The surface that this nanobody covered was a patchwork of helices, strands and loops on a protein adenylyltransferase from Methanomicrobiales. Much of it was hydrophobic, with charged side chains scattered among the leucines and isoleucines. Every structure here was modeled rather than measured, so please take each effect on binding as a prediction.

Here was the target: MTESQSIKEDVLAKLKVHLPELRERFGIETIGIFGSVSRGEDRPESDVDVLYTFRPGESTLANLVSLGAYLEELFGRKVDLIAERSLSPYIRSEVIAEVVMI

And here was the starting nanobody: QVKLEESGGGLVQAGGSLRLSCAASGSTFGLYNMGWFRQAPGKEREFVADIFWMRGRAYYADSVKGRFTIYRDNYKNTVYLQMNSLKPEDTAVYYCNAWDLVTDEDYWGQGTQVTVSS

In silico complex, binder last:
């Protein structure tokens, strides 16, 4: 019996499959993962850290909340949504260096 | 429009502690990533800590990691910065910042002075 310790590849595959719906339904322009899942270092209770941008005019509370709920159901894990534009310059280089964009 | 009001600054001896508060008014707390920046005389404003809206994930500058803790009380629309083991190099004006996740605009408080004497 073999068990994967990381959900990285599963999360990436699901994001790729669902990307058209993410764009159409929630107005996503770009999306990727970072943090422990992107490094393959996640534990079963780890959140999935998601870096996103919305297309112009699509940055709404409804889209943000609905996107979060959708991804949590898709991954079966808690999700932390981080807007790319909200990253301070100090943190940005660390996040961008490890992010895996779809 | 969000208004941010900082409080809790003051004069403290090295090794001491202070807790800064930033009260937000005029909006819902759940729409903003919030954080703290600081500016010492003659220096550029630098990042101290952020706390993100959805899960409350926090990030810290390396210079304060392990000594400072950011947290928020959504019920009070207030973000806090607990500063422990203060050093003279922590002396600065500390500014609260809120990033509006809908409009991509940020708001800044007026600042509160923190002075750490040796």
């Amino acid at each position: 019996m073999t068990e994967s310790q990381s959900i990285k590849e599963d999360v990436l595959a699901k994001l790729k499959v669902h990307l058209p719906e993410l764009r159409e339904r929630f107005g996503i322009e770009t999306i990727g993962i970072f943090g422990s899942v992107s490094r393959g270092e996640d534990r079963p209770e780890s959140d999935v850290d998601v870096l996103y941008t919305f297309r112009p005019g699509e940055s709404t509370l409804a889209n943000l909340v609905s996107l979060g709920a959708y991804l949590e159901e898709l991954f079966g894990r808690k999700v932390d949504l981080i807007a790319e534009r909200s990253l301070s310059p100090y943190i940005r280089s660390e996040v961008i260096a490890e992010v895996v964009m779809i | 429009q969000v208004k941010l009001e900082e409080s809790g600054g003051g004069l403290v001896q090295a090794g001491g502690s202070l807790r800064l508060s930033c009260a937000a008014s005029g909006s819902t707390f759940g729409l903003y990533n919030m954080g703290w920046f600081r500016q010492a005389p003659g220096k550029e404003r630098e990042f101290v800590a952020d706390i993100f809206w959805m899960r409350g994930r926090a990030y810290y500058a390396d210079s304060v990691k392990g000594r400072f803790t950011i947290y928020r009380d959504n019920y009070k629309n207030t973000v806090y910065l607990q500063m422990n083991s203060l050093k003279p190099e922590d002396t600065a004006v500390y500014y609260c910042n809120a990033w509006d996740l809908v409009t991509d605009e940020d708001y800044w408080g007026q600042g509160t002075q923190v002075t750490v004497s040796s």

Numbering ran sequentially along each chain, not by an antibody scheme. Each mutant was made from the best design so far, which I'll call the template, and compared with it. All mutations were in the binder.

We began with leucine 31 to phenylalanine and tyrosine 59 to leucine. Benchmarked against the template, this mutant ranked lower for predicted binding. Leu31, in CDR1, had rested on the target's Leu61, and Tyr59, in CDR2, on its Ile91. The mutant could not be placed reliably, so neither change could be singled out.

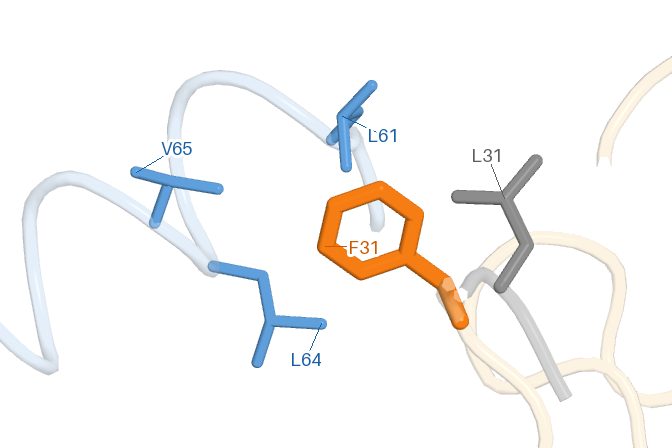
Leucine 31 to phenylalanine near target Leu61, Leu64 and Val65, with the old side chain gray, the new one orange and the target's residues blue. The close-ups each come from a single predicted structure, whose polar contacts are dashed; only those that persist from model to model count as bonds in the text.

With leucine 31 to isoleucine and phenylalanine 52 to isoleucine in place, the binder appeared to underperform the template in the model. Phe52, in CDR2, had lain against the target's Ile82 and Leu87. Both replacements were hydrophobic, so shape may have mattered, but there was no dependable complex to inspect.

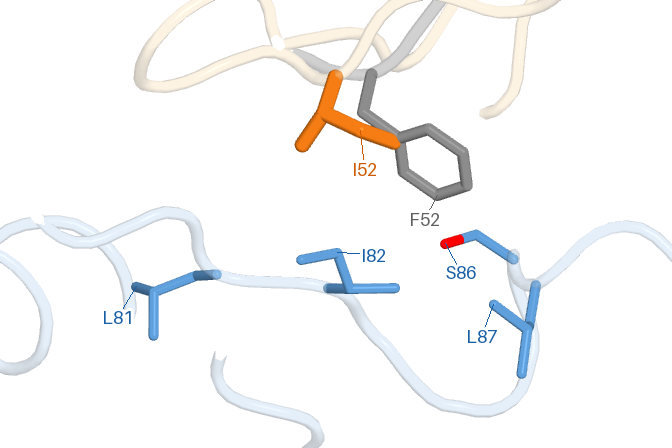
Phenylalanine 52 to isoleucine, with target Leu81, Ile82, Ser86 and Leu87.

Our model suggested that aspartate 50 to asparagine greatly enhanced recognition of the target. Both side chains at this CDR2 position touched the target's Ile91, while a backbone hydrogen bond to its Tyr90 shifted from binder Asp62 to Tyr60. Burying a charge against a hydrocarbon is costly, and a neutral amide of similar size plausibly eased that cost. This became the template.

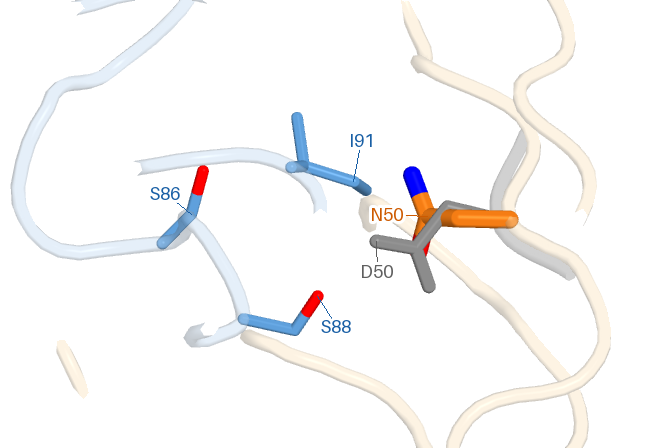
Aspartate 50 to asparagine, with target Ser86, Ser88 and Ile91.

Changing phenylalanine 52 to tyrosine would probably compromise binding severely, the prediction said. The ring now sat among the target's Ile82, Leu87 and Ile91, and adding a hydroxyl left the binding mode uncertain. Perhaps that greasy site had neither room nor a partner for it.

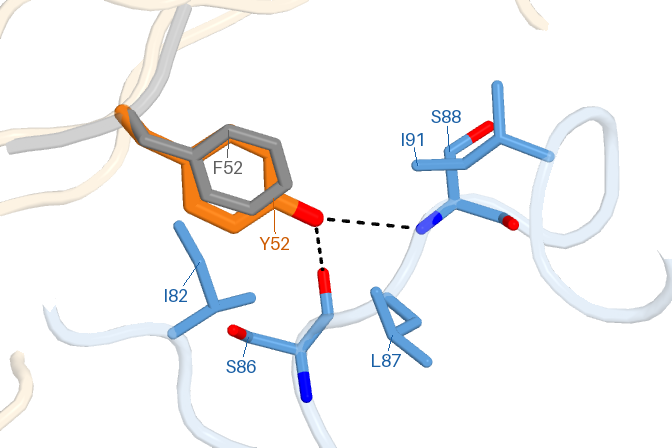
Phenylalanine 52 to tyrosine, with target Ile82, Leu87 and Ile91.

Our calculations indicated that leucine 101 to threonine disfavored complex formation. Leu101, in CDR3, had made a backbone hydrogen bond to the target's Ser59. Threonine only grazed target Tyr52, Ser59 and Leu64, and binder Val102 lost touch with target Leu61. The shorter, branched residue may have seated the loop less well.

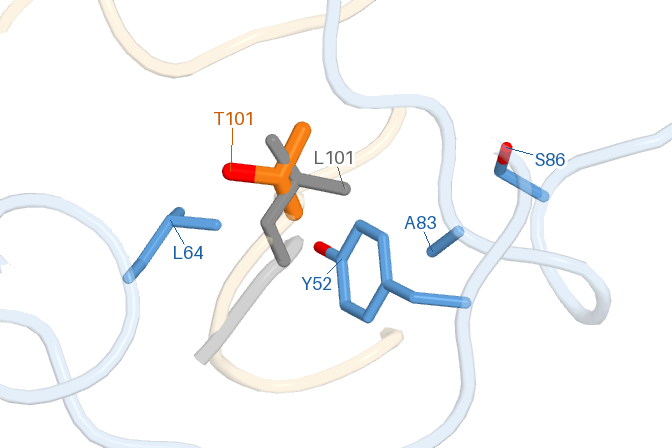
Leucine 101 to threonine, with target Tyr52, Leu64, Ala83 and Ser86.

Against the template, the phenylalanine 52 to serine mutant ranked far lower for predicted binding. No trustworthy arrangement emerged, but a small polar residue presumably could not cover the target's Ile82, Leu87 and Ile91 as the ring had.

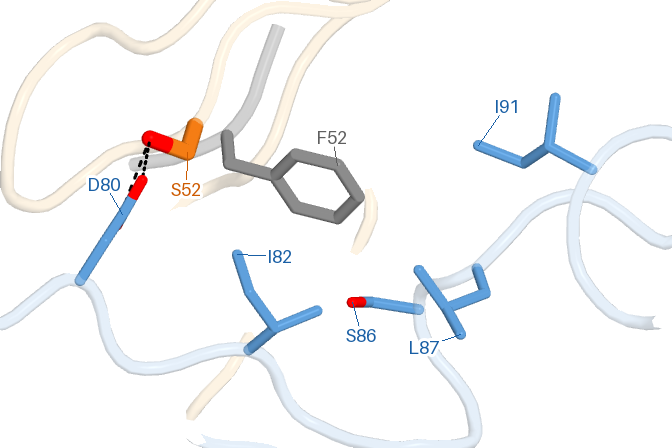
Phenylalanine 52 to serine, with target Ile82, Leu87 and Ile91.

With leucine 31 to tryptophan, the modeled binder fell far short of the template. Leucine had met the target's Leu61, whereas the mutant found no convincing fit. Bulk might have been the problem, although a mutant carrying the leucine-sized isoleucine had also lost, alongside another change.

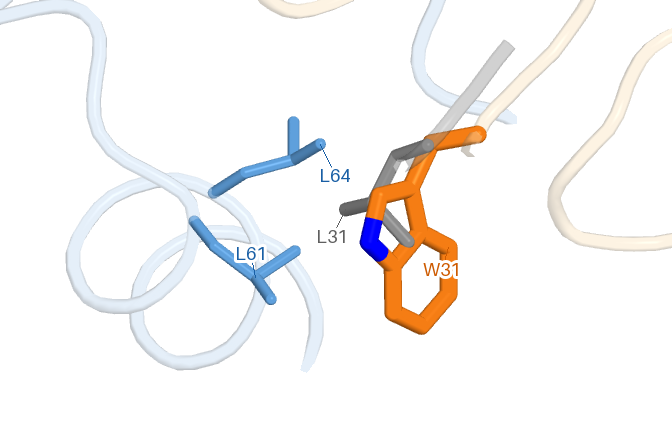
Leucine 31 to tryptophan, with target Leu61 and Leu64.

The model suggested that phenylalanine 52 to methionine, together with valine 102 to isoleucine, greatly hindered recognition. Phe52 had covered its hydrophobic cluster, while Val102 had touched the target's Thr60 and Leu61 and made a backbone hydrogen bond to its Ser59. The complex became too uncertain to read, and either mutation could have been responsible.

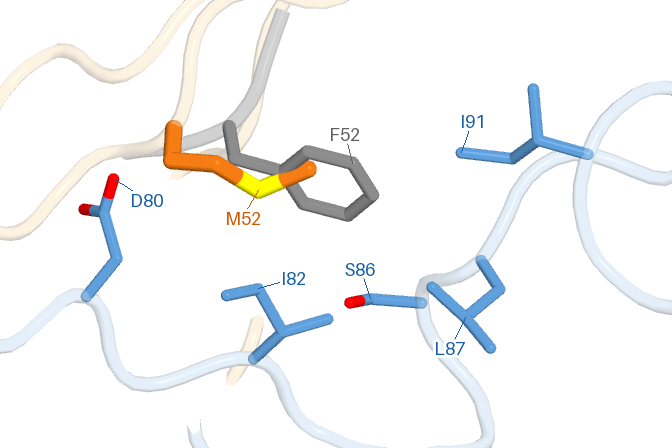
Phenylalanine 52 to methionine, with target Ile82, Leu87 and Ile91.

If tyrosine 32 were changed to phenylalanine, binding was expected to improve. Neither ring held a lasting contact with the target, but the binder's nearby Phe29 gained one with target Leu61. Removing the hydroxyl may have let CDR1 settle differently, though the contacts offered no direct explanation. This mutation was carried forward.

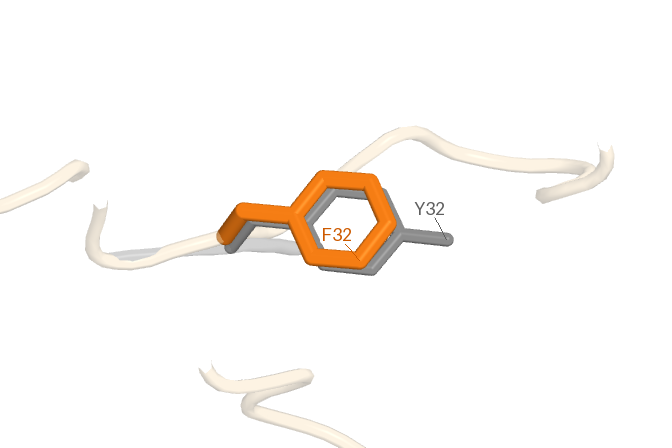
Tyrosine 32 to phenylalanine, with no target residue close enough to be drawn.

On this new template, our calculations indicated that phenylalanine 52 to tyrosine strongly disfavored complex formation. Once again, a ring nestled against the target's Ile82, Leu87 and Ile91 gave way to an unresolved interface.

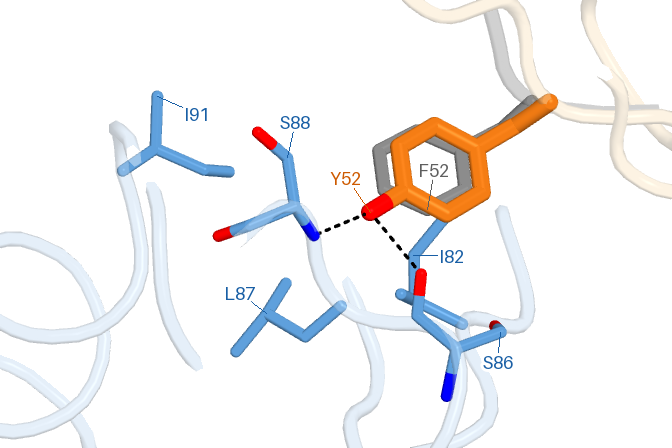
Phenylalanine 52 to tyrosine, with target Ile82, Ser86, Leu87, Ser88 and Ile91.

Next came phenylalanine 29 to glutamate with glycine 30 to serine, and this mutant ranked above the template for predicted binding. Glu29 merely brushed the target's Leu61, but Ser30 now reached it, and binder Phe32 settled against target Leu64, Ile82 and Ala83. Meanwhile binder Asn33 lost a hydrogen bond to target Ser86, Phe52 its contact with Ile91, and Arg55 a salt bridge to Glu72. A repositioned CDR1 may have outweighed those losses. Both mutations were kept, with neither tested alone.

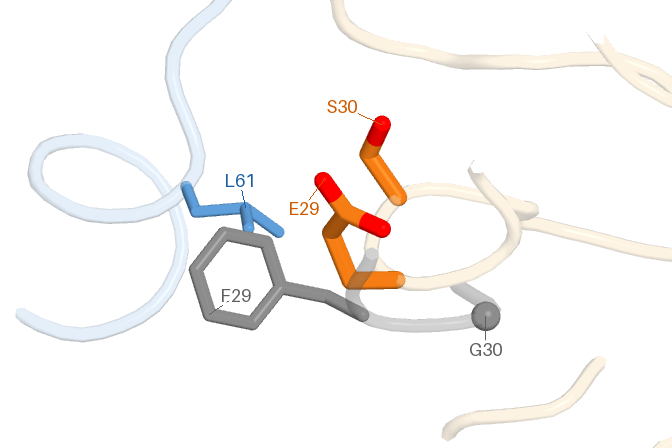
Phenylalanine 29 to glutamate and glycine 30 to serine, with target Leu61.

With arginine 55 to lysine and leucine 101 to tyrosine in place, the binder was predicted to underperform the template badly. Arg55, in CDR2, had formed a salt bridge with the target's Asp47 and lain along Lys78 and Asp80. Leu101 had touched target Leu64 and bonded through its backbone to Ser59. Shorter reach at one site or extra bulk at the other could have mattered, but the model could not settle on a complex.

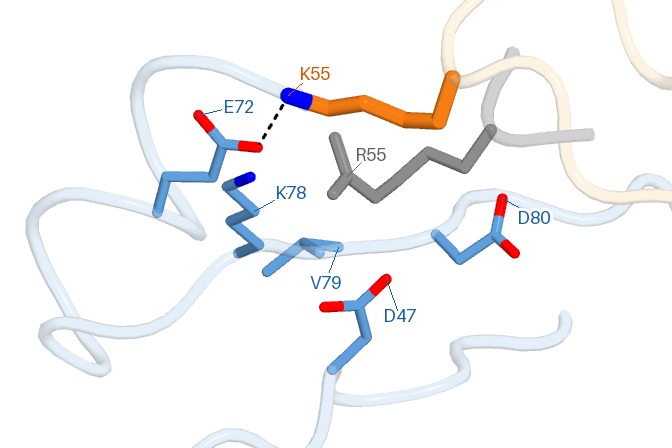
Arginine 55 to lysine, with target Asp47, Glu72, Lys78 and Asp80.

Our model suggested that phenylalanine 32 to leucine, with tryptophan 53 to leucine, enhanced recognition. Leu32 kept the contact with target Leu64 but gave up Ile82, Ala83 and Ser86, and neither residue at position 53 engaged the target consistently. Binder Phe52 regained target Ile91 and Leu101 reached target Phe54, although Asn33 lost a hydrogen bond to the backbone of target Ser86. Smaller side chains may have let their neighbors fit more closely. The pair entered the template together.

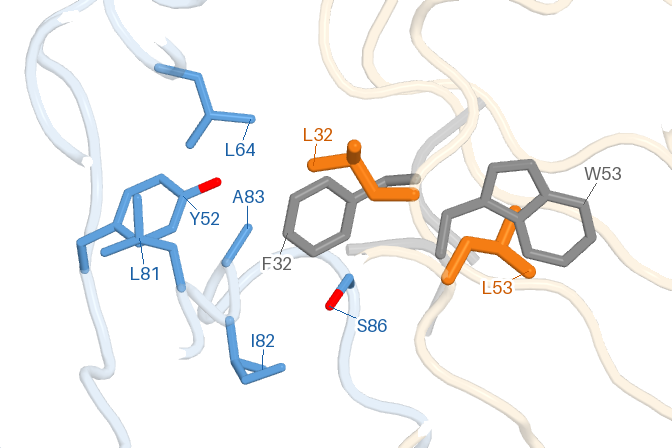
Phenylalanine 32 to leucine and tryptophan 53 to leucine, with target Leu64, Ile82, Ala83 and Ser86.

If leucine 32 went to tyrosine and arginine 55 to lysine, predicted binding would be badly compromised. Tyr32 actually added contacts, including hydrogen bonds to the backbone of target Leu81 and Ala83. Lys55 traded the salt bridge with target Asp47 for one with Glu72. But binder Phe52 lost target Ile91, and Met54 lost target Asp80 and Leu81. The new polar bonds apparently did not pay for the lost packing.

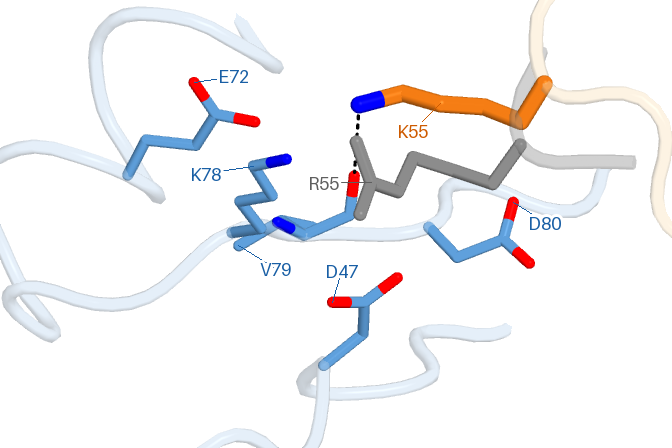
Arginine 55 to lysine, with target Asp47, Glu72, Lys78, Val79 and Asp80.

Our calculations indicated that asparagine 50 to aspartate strongly disfavored complex formation. The aspartate only skimmed the target's Ser86 and Ile91, and binder Phe52 came away from target Leu87 and Ile91, despite a new salt bridge between binder Asp106 and target Arg85. This reversal supported the idea that charge was unwelcome beside that hydrophobic patch.

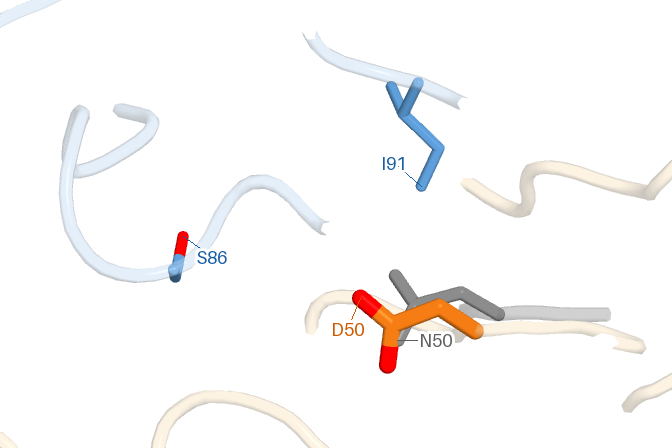
Asparagine 50 to aspartate, with target Ser86 and Ile91.

Benchmarked against the template, phenylalanine 52 to tyrosine with aspartate 104 to glycine ranked far lower for predicted binding. Asp104, in CDR3, had made a salt bridge with the target's Arg85, which glycine could not do. No credible complex was found, and since the tyrosine had already lost alone, the worth of that bridge stayed unknown.

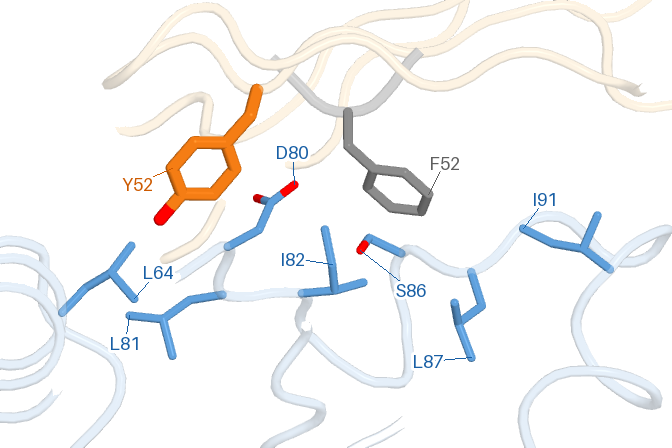
Phenylalanine 52 to tyrosine, with target Leu81, Ile82, Leu87 and Ile91.

With tyrosine 59 to serine, the modeled binder appeared far weaker than the template. Serine still touched the target's Ile91, but binder Phe47 and Asn50 no longer did, and Phe52 slipped from target Leu87 toward Ser86. The tyrosine ring had probably helped hold that whole cluster together.

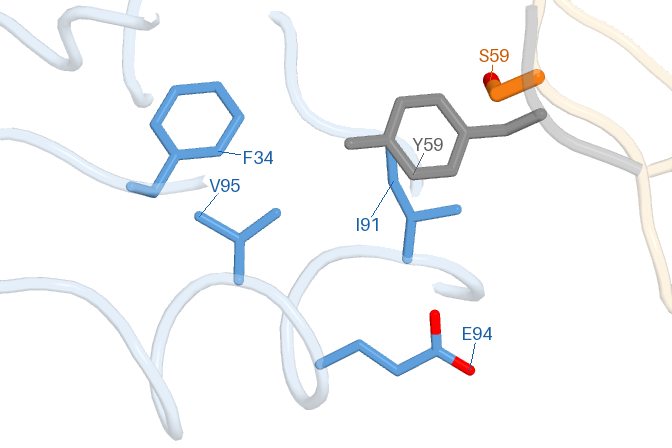
Tyrosine 59 to serine, with target Phe34, Ile91, Glu94 and Val95.

The best design therefore carried Glu29, Ser30, Leu32, Asn50 and Leu53. It ranked far above the start for predicted binding, and its interface was modeled with confidence.

Here was its sequence: QVKLEESGGGLVQAGGSLRLSCAASGSTESLLNMGWFRQAPGKEREFVANIFLMRGRAYYADSVKGRFTIYRDNYKNTVYLQMNSLKPEDTAVYYCNAWDLVTDEDYWGQGTQVTVSS

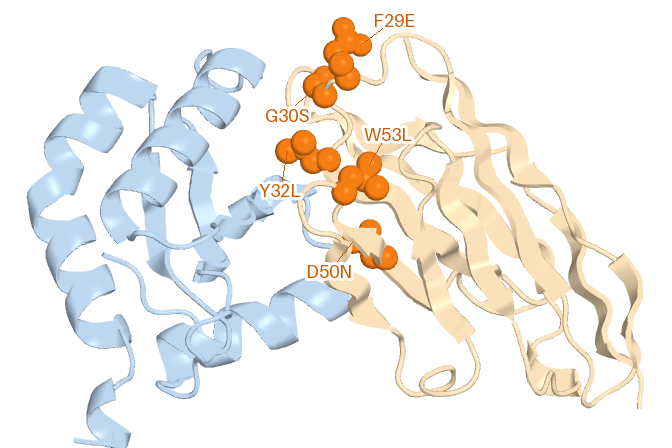
The whole final complex, with the target pale blue, the binder pale orange and the side chains that differ from the start as orange spheres.

So what did this target want? Above all, the predictions favored close, uncharged cover over its Ile82, Leu87 and Ile91. That meant phenylalanine at binder position 52 and neutral asparagine at 50, flanked by the rings of Tyr59 and framework Phe47. Near the target's Leu61 and Leu64, they favored leucines at 31, 32 and 101, though the gain with Leu32 came jointly with Leu53, just as Glu29 came with Ser30.

Around this core, binder Arg55, Arg57 and Asp104 paired with target Asp47, Asp49 and Arg85, while Tyr60 and Asp62 hydrogen-bonded to target Tyr90. Met54 and Trp99 added packing, but none of these was tested alone. The predictions argued against a negative charge at 50, any tested replacement at 52, tyrosine at 32, tryptophan at 31, and small polar residues at 59 or 101. They also gave no support to buying extra polar bonds at the expense of the hydrophobic fit.